The target was a HlyD family secretion protein from Clostridium polyendosporum, possibly a single domain of it, and the binder was a 69-residue minibinder with three helices.

Target sequence: MLTPEKKVEPYSGTVDRSAQDILFQSAKVNISDLSARIRIDENRLDELIASTNQVKDFKSEIKDKKVNLYVNTKVLDIVPSQYKLILDAYPQQNNLILKLNEAYLGRVKLANKTVMSVLKQHESQYVTIDEDQSLITVKNPYVMVKNVDFEDDVLGIFAYIDKSKLPTSIQKQIDSLKNILVQ

Starting binder sequence: KLKKFVKAFKEFVKELKKSKEDSESQYLLIMLFRMAYKQIVEEDDDDDDDEDREEFEELFKAFKEFLKQ

Folding the sequences together gives this model.
């Protein structure tokens, strides 16, 4: 049956900020050691997804140490239905990993590879897809993700800015900034 | 001191505009400056800094728009 057991109301907001701006608004950065603590609740996650302009009529959920994504659709342009994706989040090799555990269309379980093949079409320099392992790797050349946890339905990410990978001129400016803050 | 920080920021913006560094590293640096700015403003209860605060906010917005190019 294509009707989901649970109907989730889609996110209705409008976002014209970049994903980077949204993440910085969610972060507390310690300039002295270049560490960052990023806290992403359900509303912030909806804003991040909306900022891509690639997904419409969706809702995210952070629950039971999982990230769920609901996307409304119509089968054969007639039958209302809803995708549900159930994801784990953890760090690996300094990147954020989102692993697809299960996927549904209504009450029908989908093969993960079918979903991952669709996601593969949306790869970028920041997001890569491993179809065989059902992994979404989120990466940035200057950021080392060290810990990912869930507390009170908030996704927490702890990361460092990798100063050594920044251009030398940028490194000097960071050092100069640190000196101003100490004085 | 906010005034010294805003002076330093103006110099950094001038140097970044001359630089051929990638926009992502420049964006990261400018955001670090904004976070440092917030720290300075929170620690400084001095109420005579309104012009310096406005100057920083204008420079930050203008340069952030510049980086979108």
């Amino acid at each position: 049956m294509l009707t989901p057991e649970k109907k989730v109301e889609p996110y209705s907001g409008t976002v014209d900020r970049s994903a980077q701006d949204i993440l910085f608004q969610s972060a507390k950065v310690n300039i002295s050691d270049l560490s960052a603590r990023i806290r992403i609740d359900e509303n912030r996650l909806d804003e991040l997804i909306a900022s891509t302009n690639q997904v419409k009529d969706f809702k995210s959920e952070i629950k039971d140490k999982k990230v769920n994504l609901y996307v409304n659709t119509k089968v054969l342009d007639i039958v209302p239905s809803q995708y549900k994706l159930i994801l784990d989040a953890y760090p690996q090799q300094n990147n954020l990993i989102l692993k697809l555990n299960e996927a549904y269309l209504g009450r029908v379980k989908l093969a993960n590879k079918t979903v991952m093949s669709v996601l593969k079409q949306h790869e970028s320099q920041y997001v890569t897809i491993d179809e065989d392992q059902s992994l979404i790797t989120v990466k940035n050349p200057y950021v080392m993700v060290k810990n990912v946890d869930f507390e009170d339905d908030v996704l927490g990410i702890f990361a460092y800015i990798d100063k050594s990978k920044l251009p030398t001129s940028i490194q000097k400016q960071i050092d100069s900034l640190k000196n101003i803050l100490v004085q | 001191k906010l005034k010294k920080f805003v002076k330093a920021f103006k110099e950094f913006v001038k140097e970044l505009k001359k630089s051929k560094e990638d926009s992502e590293s420049q964006y990261l640096l400018i955001m670090l400056f904004r976070m440092a700015y917030k720290q300075i403003v929170e620690e400084d209860d001095d109420d005579d800094d309104d012009e310096d605060r406005e100057e920083f906010e204008e420079l930050f917005k203008a340069f952030k728009e510049f980086l979108k190019q």

The site on the target included a helix bearing Q20, D21 and F24, a second helix bearing I170, Q173, I174, L177, I180 and L181, strand residues V29 and I161, and loop residues I31, Y126, N140 and Y142. No binding measurements were used; every structure and outcome here was predicted. Each candidate was made from the running best, initially the starting binder, and compared with it. All mutations were in the binder.

The first candidate, L32A, shortened a helix 2 leucine that lay against target I31, I161 and I174. In short, binding was likely worse. The model could not place the binder with confidence, probably because a methyl group left this hydrophobic pocket underfilled.

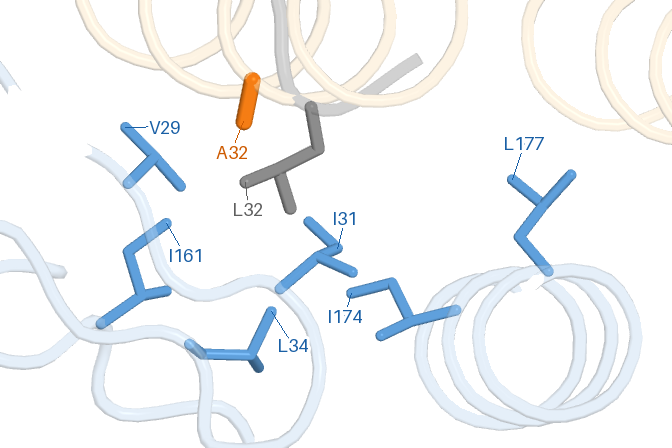
L32A near target I31, I161 and I174, with the old side chain in gray, the new one in orange and target residues in blue. These views use one predicted model apiece and draw its polar contacts as dashes; some don't hold up in repeat predictions, and the text doesn't count them.

Y27W replaced a helix 2 tyrosine that touched target Q20 and F24 and hydrogen-bonded to target D21. With this mutation, predicted binding held steady. The tryptophan retained only target Q20, while binder D22 gained packing with target Y142 and binder R34 with target F24, which may have offset the lost hydrogen bonds.

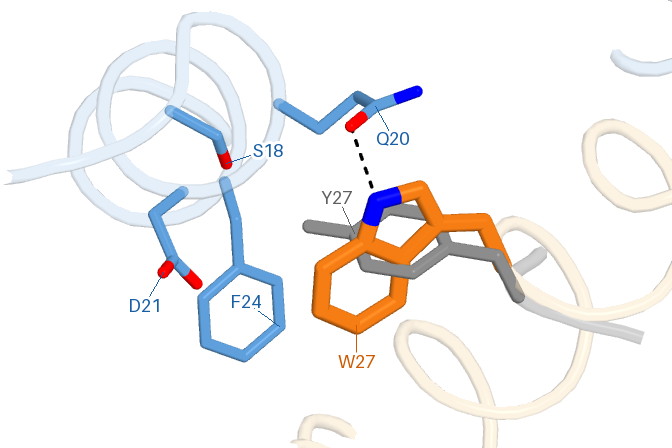
Y27W with target Q20, D21 and F24.

E24G removed a helix 2 glutamate that hydrogen-bonded to target Y126 and N140 and rested on target P141 and Y142. The prediction showed essentially no change from the running best. Glycine only grazed target Y126, and the binder shifted, losing nearby hydrogen bonds but gaining helix 1 contacts with target L177 and L181. The glutamate's polar network appeared to be replaceable.

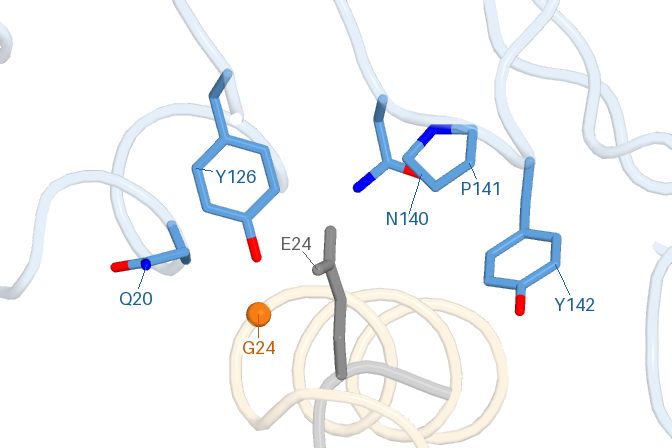
E24G with target Y126, N140, P141 and Y142.

S19A altered a helix 1 serine that made only marginal contact with target S169. The mutation left modelled binding about as it was. Alanine was equally peripheral, suggesting that the hydroxyl had contributed little.

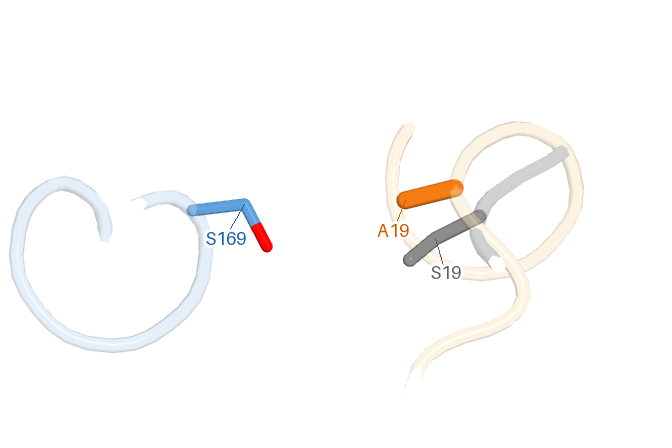
S19A with target S169.

L28Y replaced a helix 2 leucine nestled among target F24, I161 and L166. The result was likely much worse binding. No reliable binding arrangement emerged; a rigid ring with a polar tip was probably a poor fit for this nonpolar space.

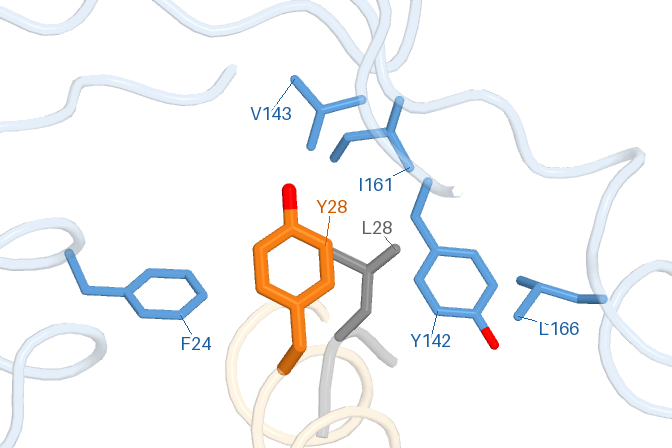
L28Y with target F24, Y142, I161 and L166.

F5M exchanged a helix 1 phenylalanine that sat on target L177 and I180. When it was introduced, computed binding stayed about level. Methionine barely reached either residue, but binder K1 and K4 moved against target I180, perhaps compensating for the ring.

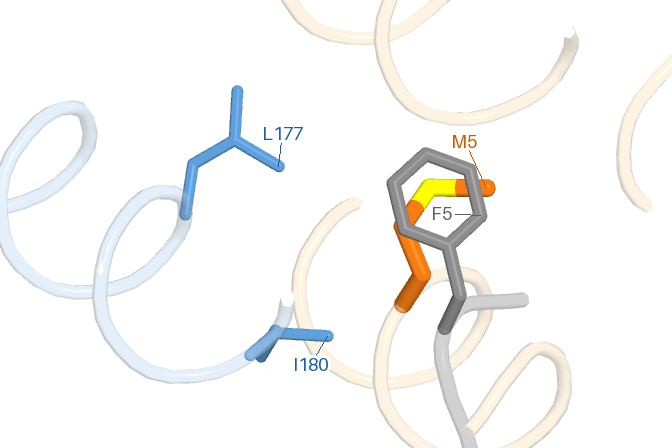
F5M with target L177 and I180.

The next candidate combined D22W, L29V and Q39L. Binder D22, in a loop, hydrogen-bonded to target Y142; in helix 2, L29 contacted target I170, Q173 and I174, and Q39 had no stable partner. The prediction was a large regression from the running best, with no dependable placement. A lost hydrogen bond or valine's shorter reach could have contributed, but the effects could not be separated.

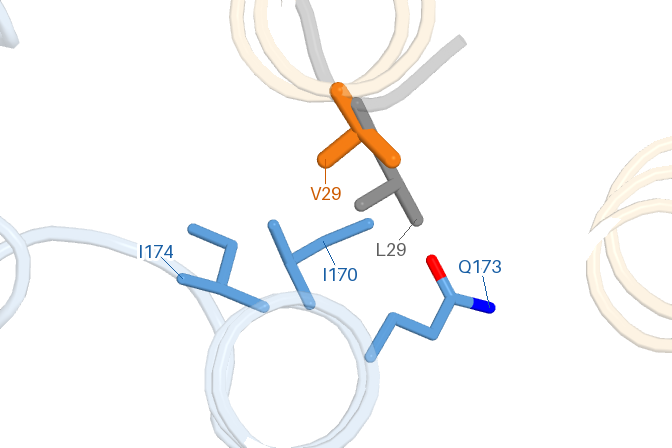
L29V with target I170, Q173 and I174.

Y27W was then combined with K64Y and K68R in helix 3. Binder Y27 engaged target Q20, D21 and F24, K64 formed a salt bridge with target D21, and K68 had no lasting contact. Together the mutations strengthened predicted binding, and all three were carried forward.

Binder W27 now lay across target Q20, D21 and F24. Binder Y64 hydrogen-bonded to target D21 and touched target F24, while R68 took over the salt bridge. This arrangement plausibly satisfied the carboxylate while adding aromatic packing. Since Y27W alone had been neutral, the gain presumably required at least one helix 3 mutation.

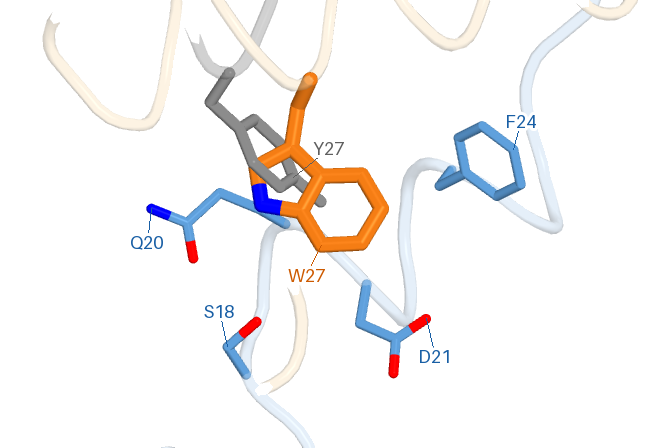
Y27W with target S18, Q20, D21 and F24.

F33A removed a helix 2 ring that pressed on target L177. In brief, binding was likely better, and this candidate became the running best. Alanine scarcely touched the leucine, but binder F12 gained contacts with target S176 and L177. Removing the bulk may have let helix 1 settle against the target.

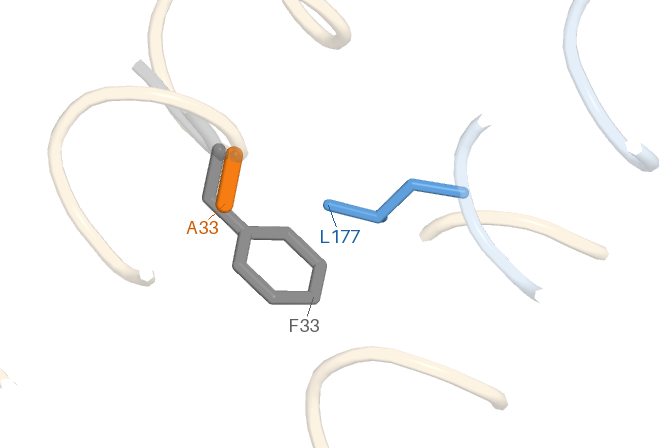
F33A with target L177.

A33F, R34Y and Q39Y were introduced together in helix 2, where A33 grazed target L177, R34 lay on target F24 and Q39 now touched target L181. With these mutations, predicted binding became much looser. Binder F33 regained target L177 and Y34 kept target F24, but Y39 hardly reached target L181. Binder F12 lost its new contacts, consistent with crowding by F33, although no single mutation could be blamed.

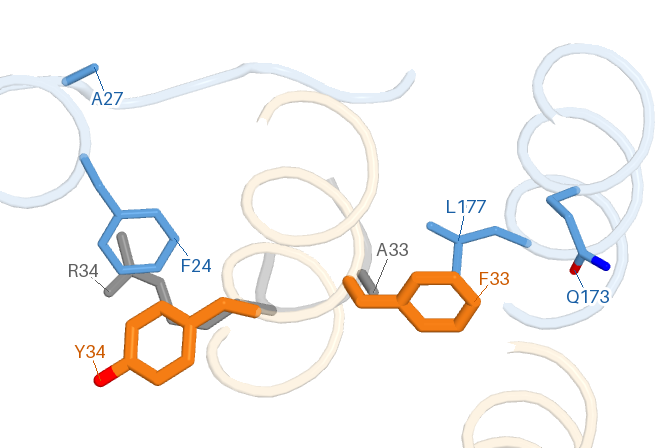
R34Y and A33F with target F24, A27, Q173 and L177.

Another candidate carried D22T, I30V and R68Q. Binder D22 hydrogen-bonded to target Y142, I30 in helix 2 touched target F24, and R68 paired with target D21. It was computed to fall far behind the running best, and its position on the target was uncertain. Neutral glutamine could not form the salt bridge, but either of the other mutations may also have mattered.

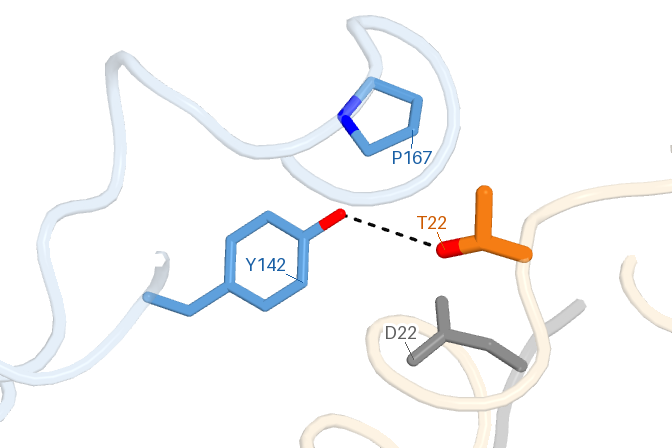
D22T with target Y142 and P167.

M31Y enlarged a helix 2 methionine that contacted target F24 and V29. The mutation weakened modelled binding. Tyrosine kept both contacts and added a hydrogen bond to the backbone of target A27, so the contacts alone did not explain the decline.

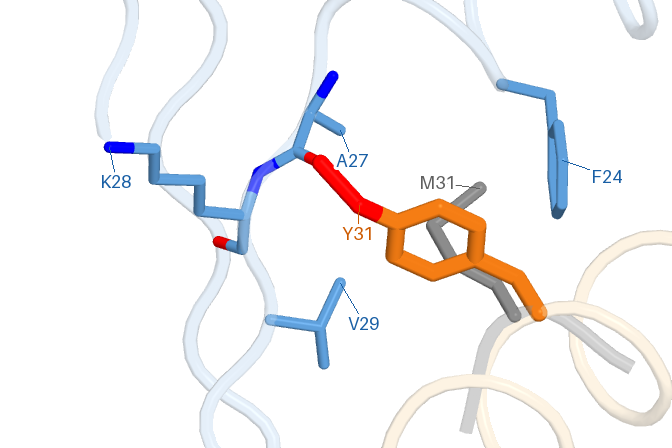
M31Y with target F24, A27, K28 and V29.

L29I, F60Y and Y64F were tested together. Binder L29 lay against target I170 and Q173; in helix 3, F60 and Y64 both touched target F24, and Y64 hydrogen-bonded to target D21 and Q25. Overall, binding was likely far worse, and no confident complex was obtained. Altered branching at 29, an added hydroxyl at 60 and a lost hydroxyl at 64 were all possible causes.

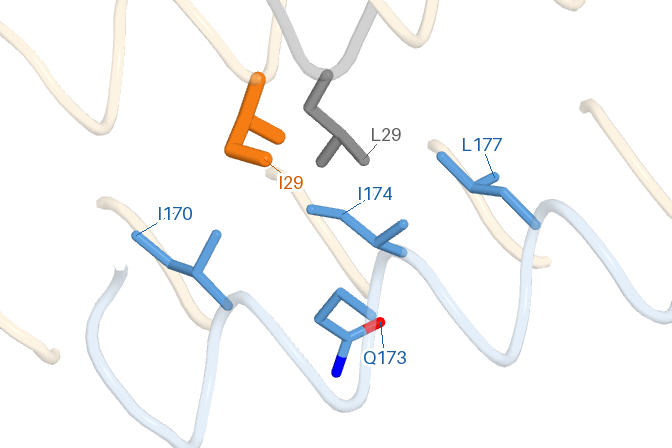
L29I with target I170, Q173, I174 and L177.

M31A trimmed the methionine that rested on target F24 and V29. With this mutation, binding was expected to tighten, and it was carried forward. Alanine still reached both residues, and binder Y64 added packing with target D21. Taken with M31Y, this suggested that a small side chain let helix 2 sit more comfortably here.

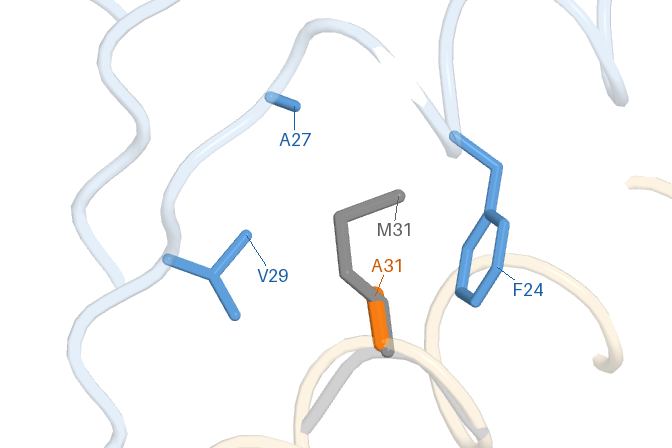
M31A with target F24, A27 and V29.

A36L enlarged a helix 2 alanine facing target L181. The model indicated a large step back from the running best. Leucine reached target I31, L177 and L181, but binder F12 lost target S176, binder E15 lost its hydrogen bond to target Q173, and binder S25 lost target P167. The added bulk probably displaced other parts of the interface.

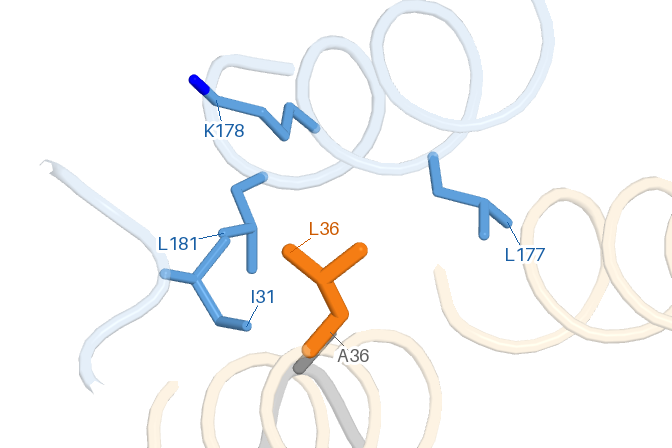
A36L with target I31, L177, K178 and L181.

Q39K placed a charge where glutamine had touched target L181. The mutation left predicted binding roughly unchanged. Lysine only brushed target S32, suggesting that the original contact mattered little.

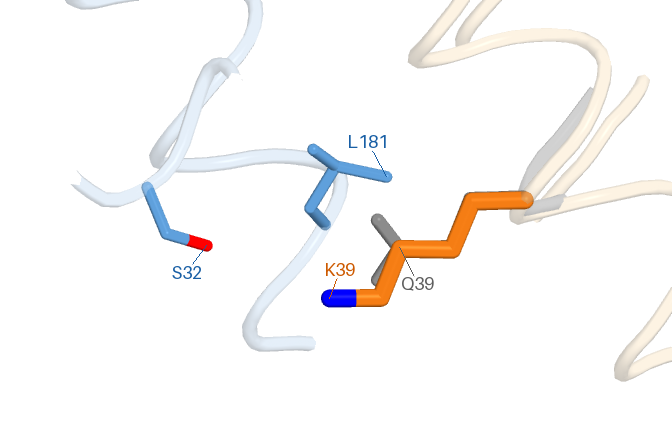
Q39K with target S32 and L181.

M35D replaced a helix 2 methionine that lay on target V29. In short, there was likely no change in binding. Aspartate kept that contact and hydrogen-bonded to the same residue's backbone, while binder R34 bonded to the backbone of target A27. These polar contacts may have balanced the loss of a hydrophobic side chain.

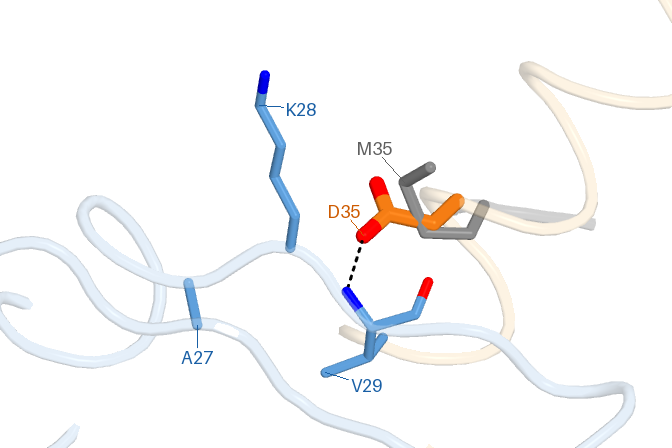
M35D with target A27, K28 and V29.

M35D, A36V and Q39K were then combined, at positions where M35 touched target V29 and both A36 and Q39 touched target L181. With all three, computed binding loosened. Binder D35 bonded to the backbone of target V29, V36 contacted target I31 and L181, and K39 lay on target L181, but binder E15 and L16 lost target Q173. Because M35D and Q39K had each been neutral, valine's bulk was the likeliest cause, echoing A36L, though a combined effect remained possible.

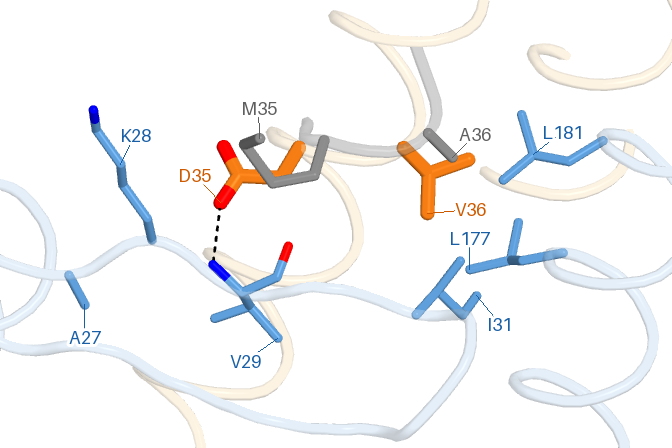
A36V and M35D with target A27, V29, I31, L177 and L181.

The best design overall carried Y27W, M31A, F33A, K64Y and K68R. It was predicted to bind far better than the starting binder, and its interface was modelled with confidence.

Final binder sequence: KLKKFVKAFKEFVKELKKSKEDSESQWLLIALARMAYKQIVEEDDDDDDDEDREEFEELFKAFYEFLRQ

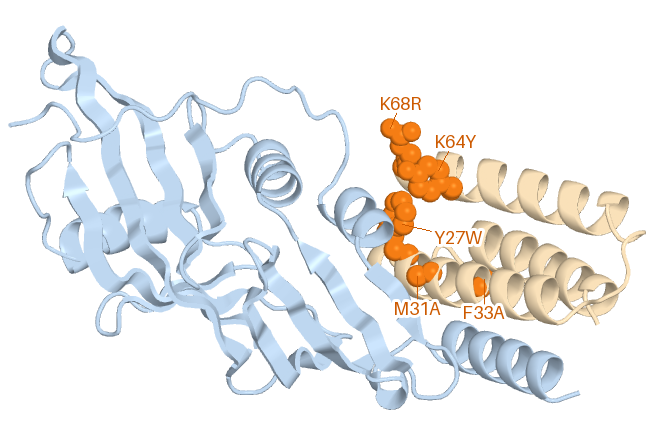
The whole final complex, with the target in pale blue, the binder in pale orange and side chains that differ from the start as orange spheres.

The predictions favored a binder anchored by leucines at 28 and 32, against the hydrophobic surface around target I161 and I174; tyrosine at 28 and alanine at 32 were poor substitutes. Leucine at 29 also appeared worth keeping, although it was changed only in combinations. Around target D21 and F24, the favored set was binder W27, Y64 and R68, which supplied aromatic packing, hydrogen bonding and a complementary charge. Binder positions 5, 19, 24, 35 and 39 each tolerated the single mutation tried.

The predictions also favored alanine at binder positions 31, 33 and 36, facing target F24 and V29, L177, and L181, respectively. Larger side chains at these positions were best avoided, even when they made additional local contacts.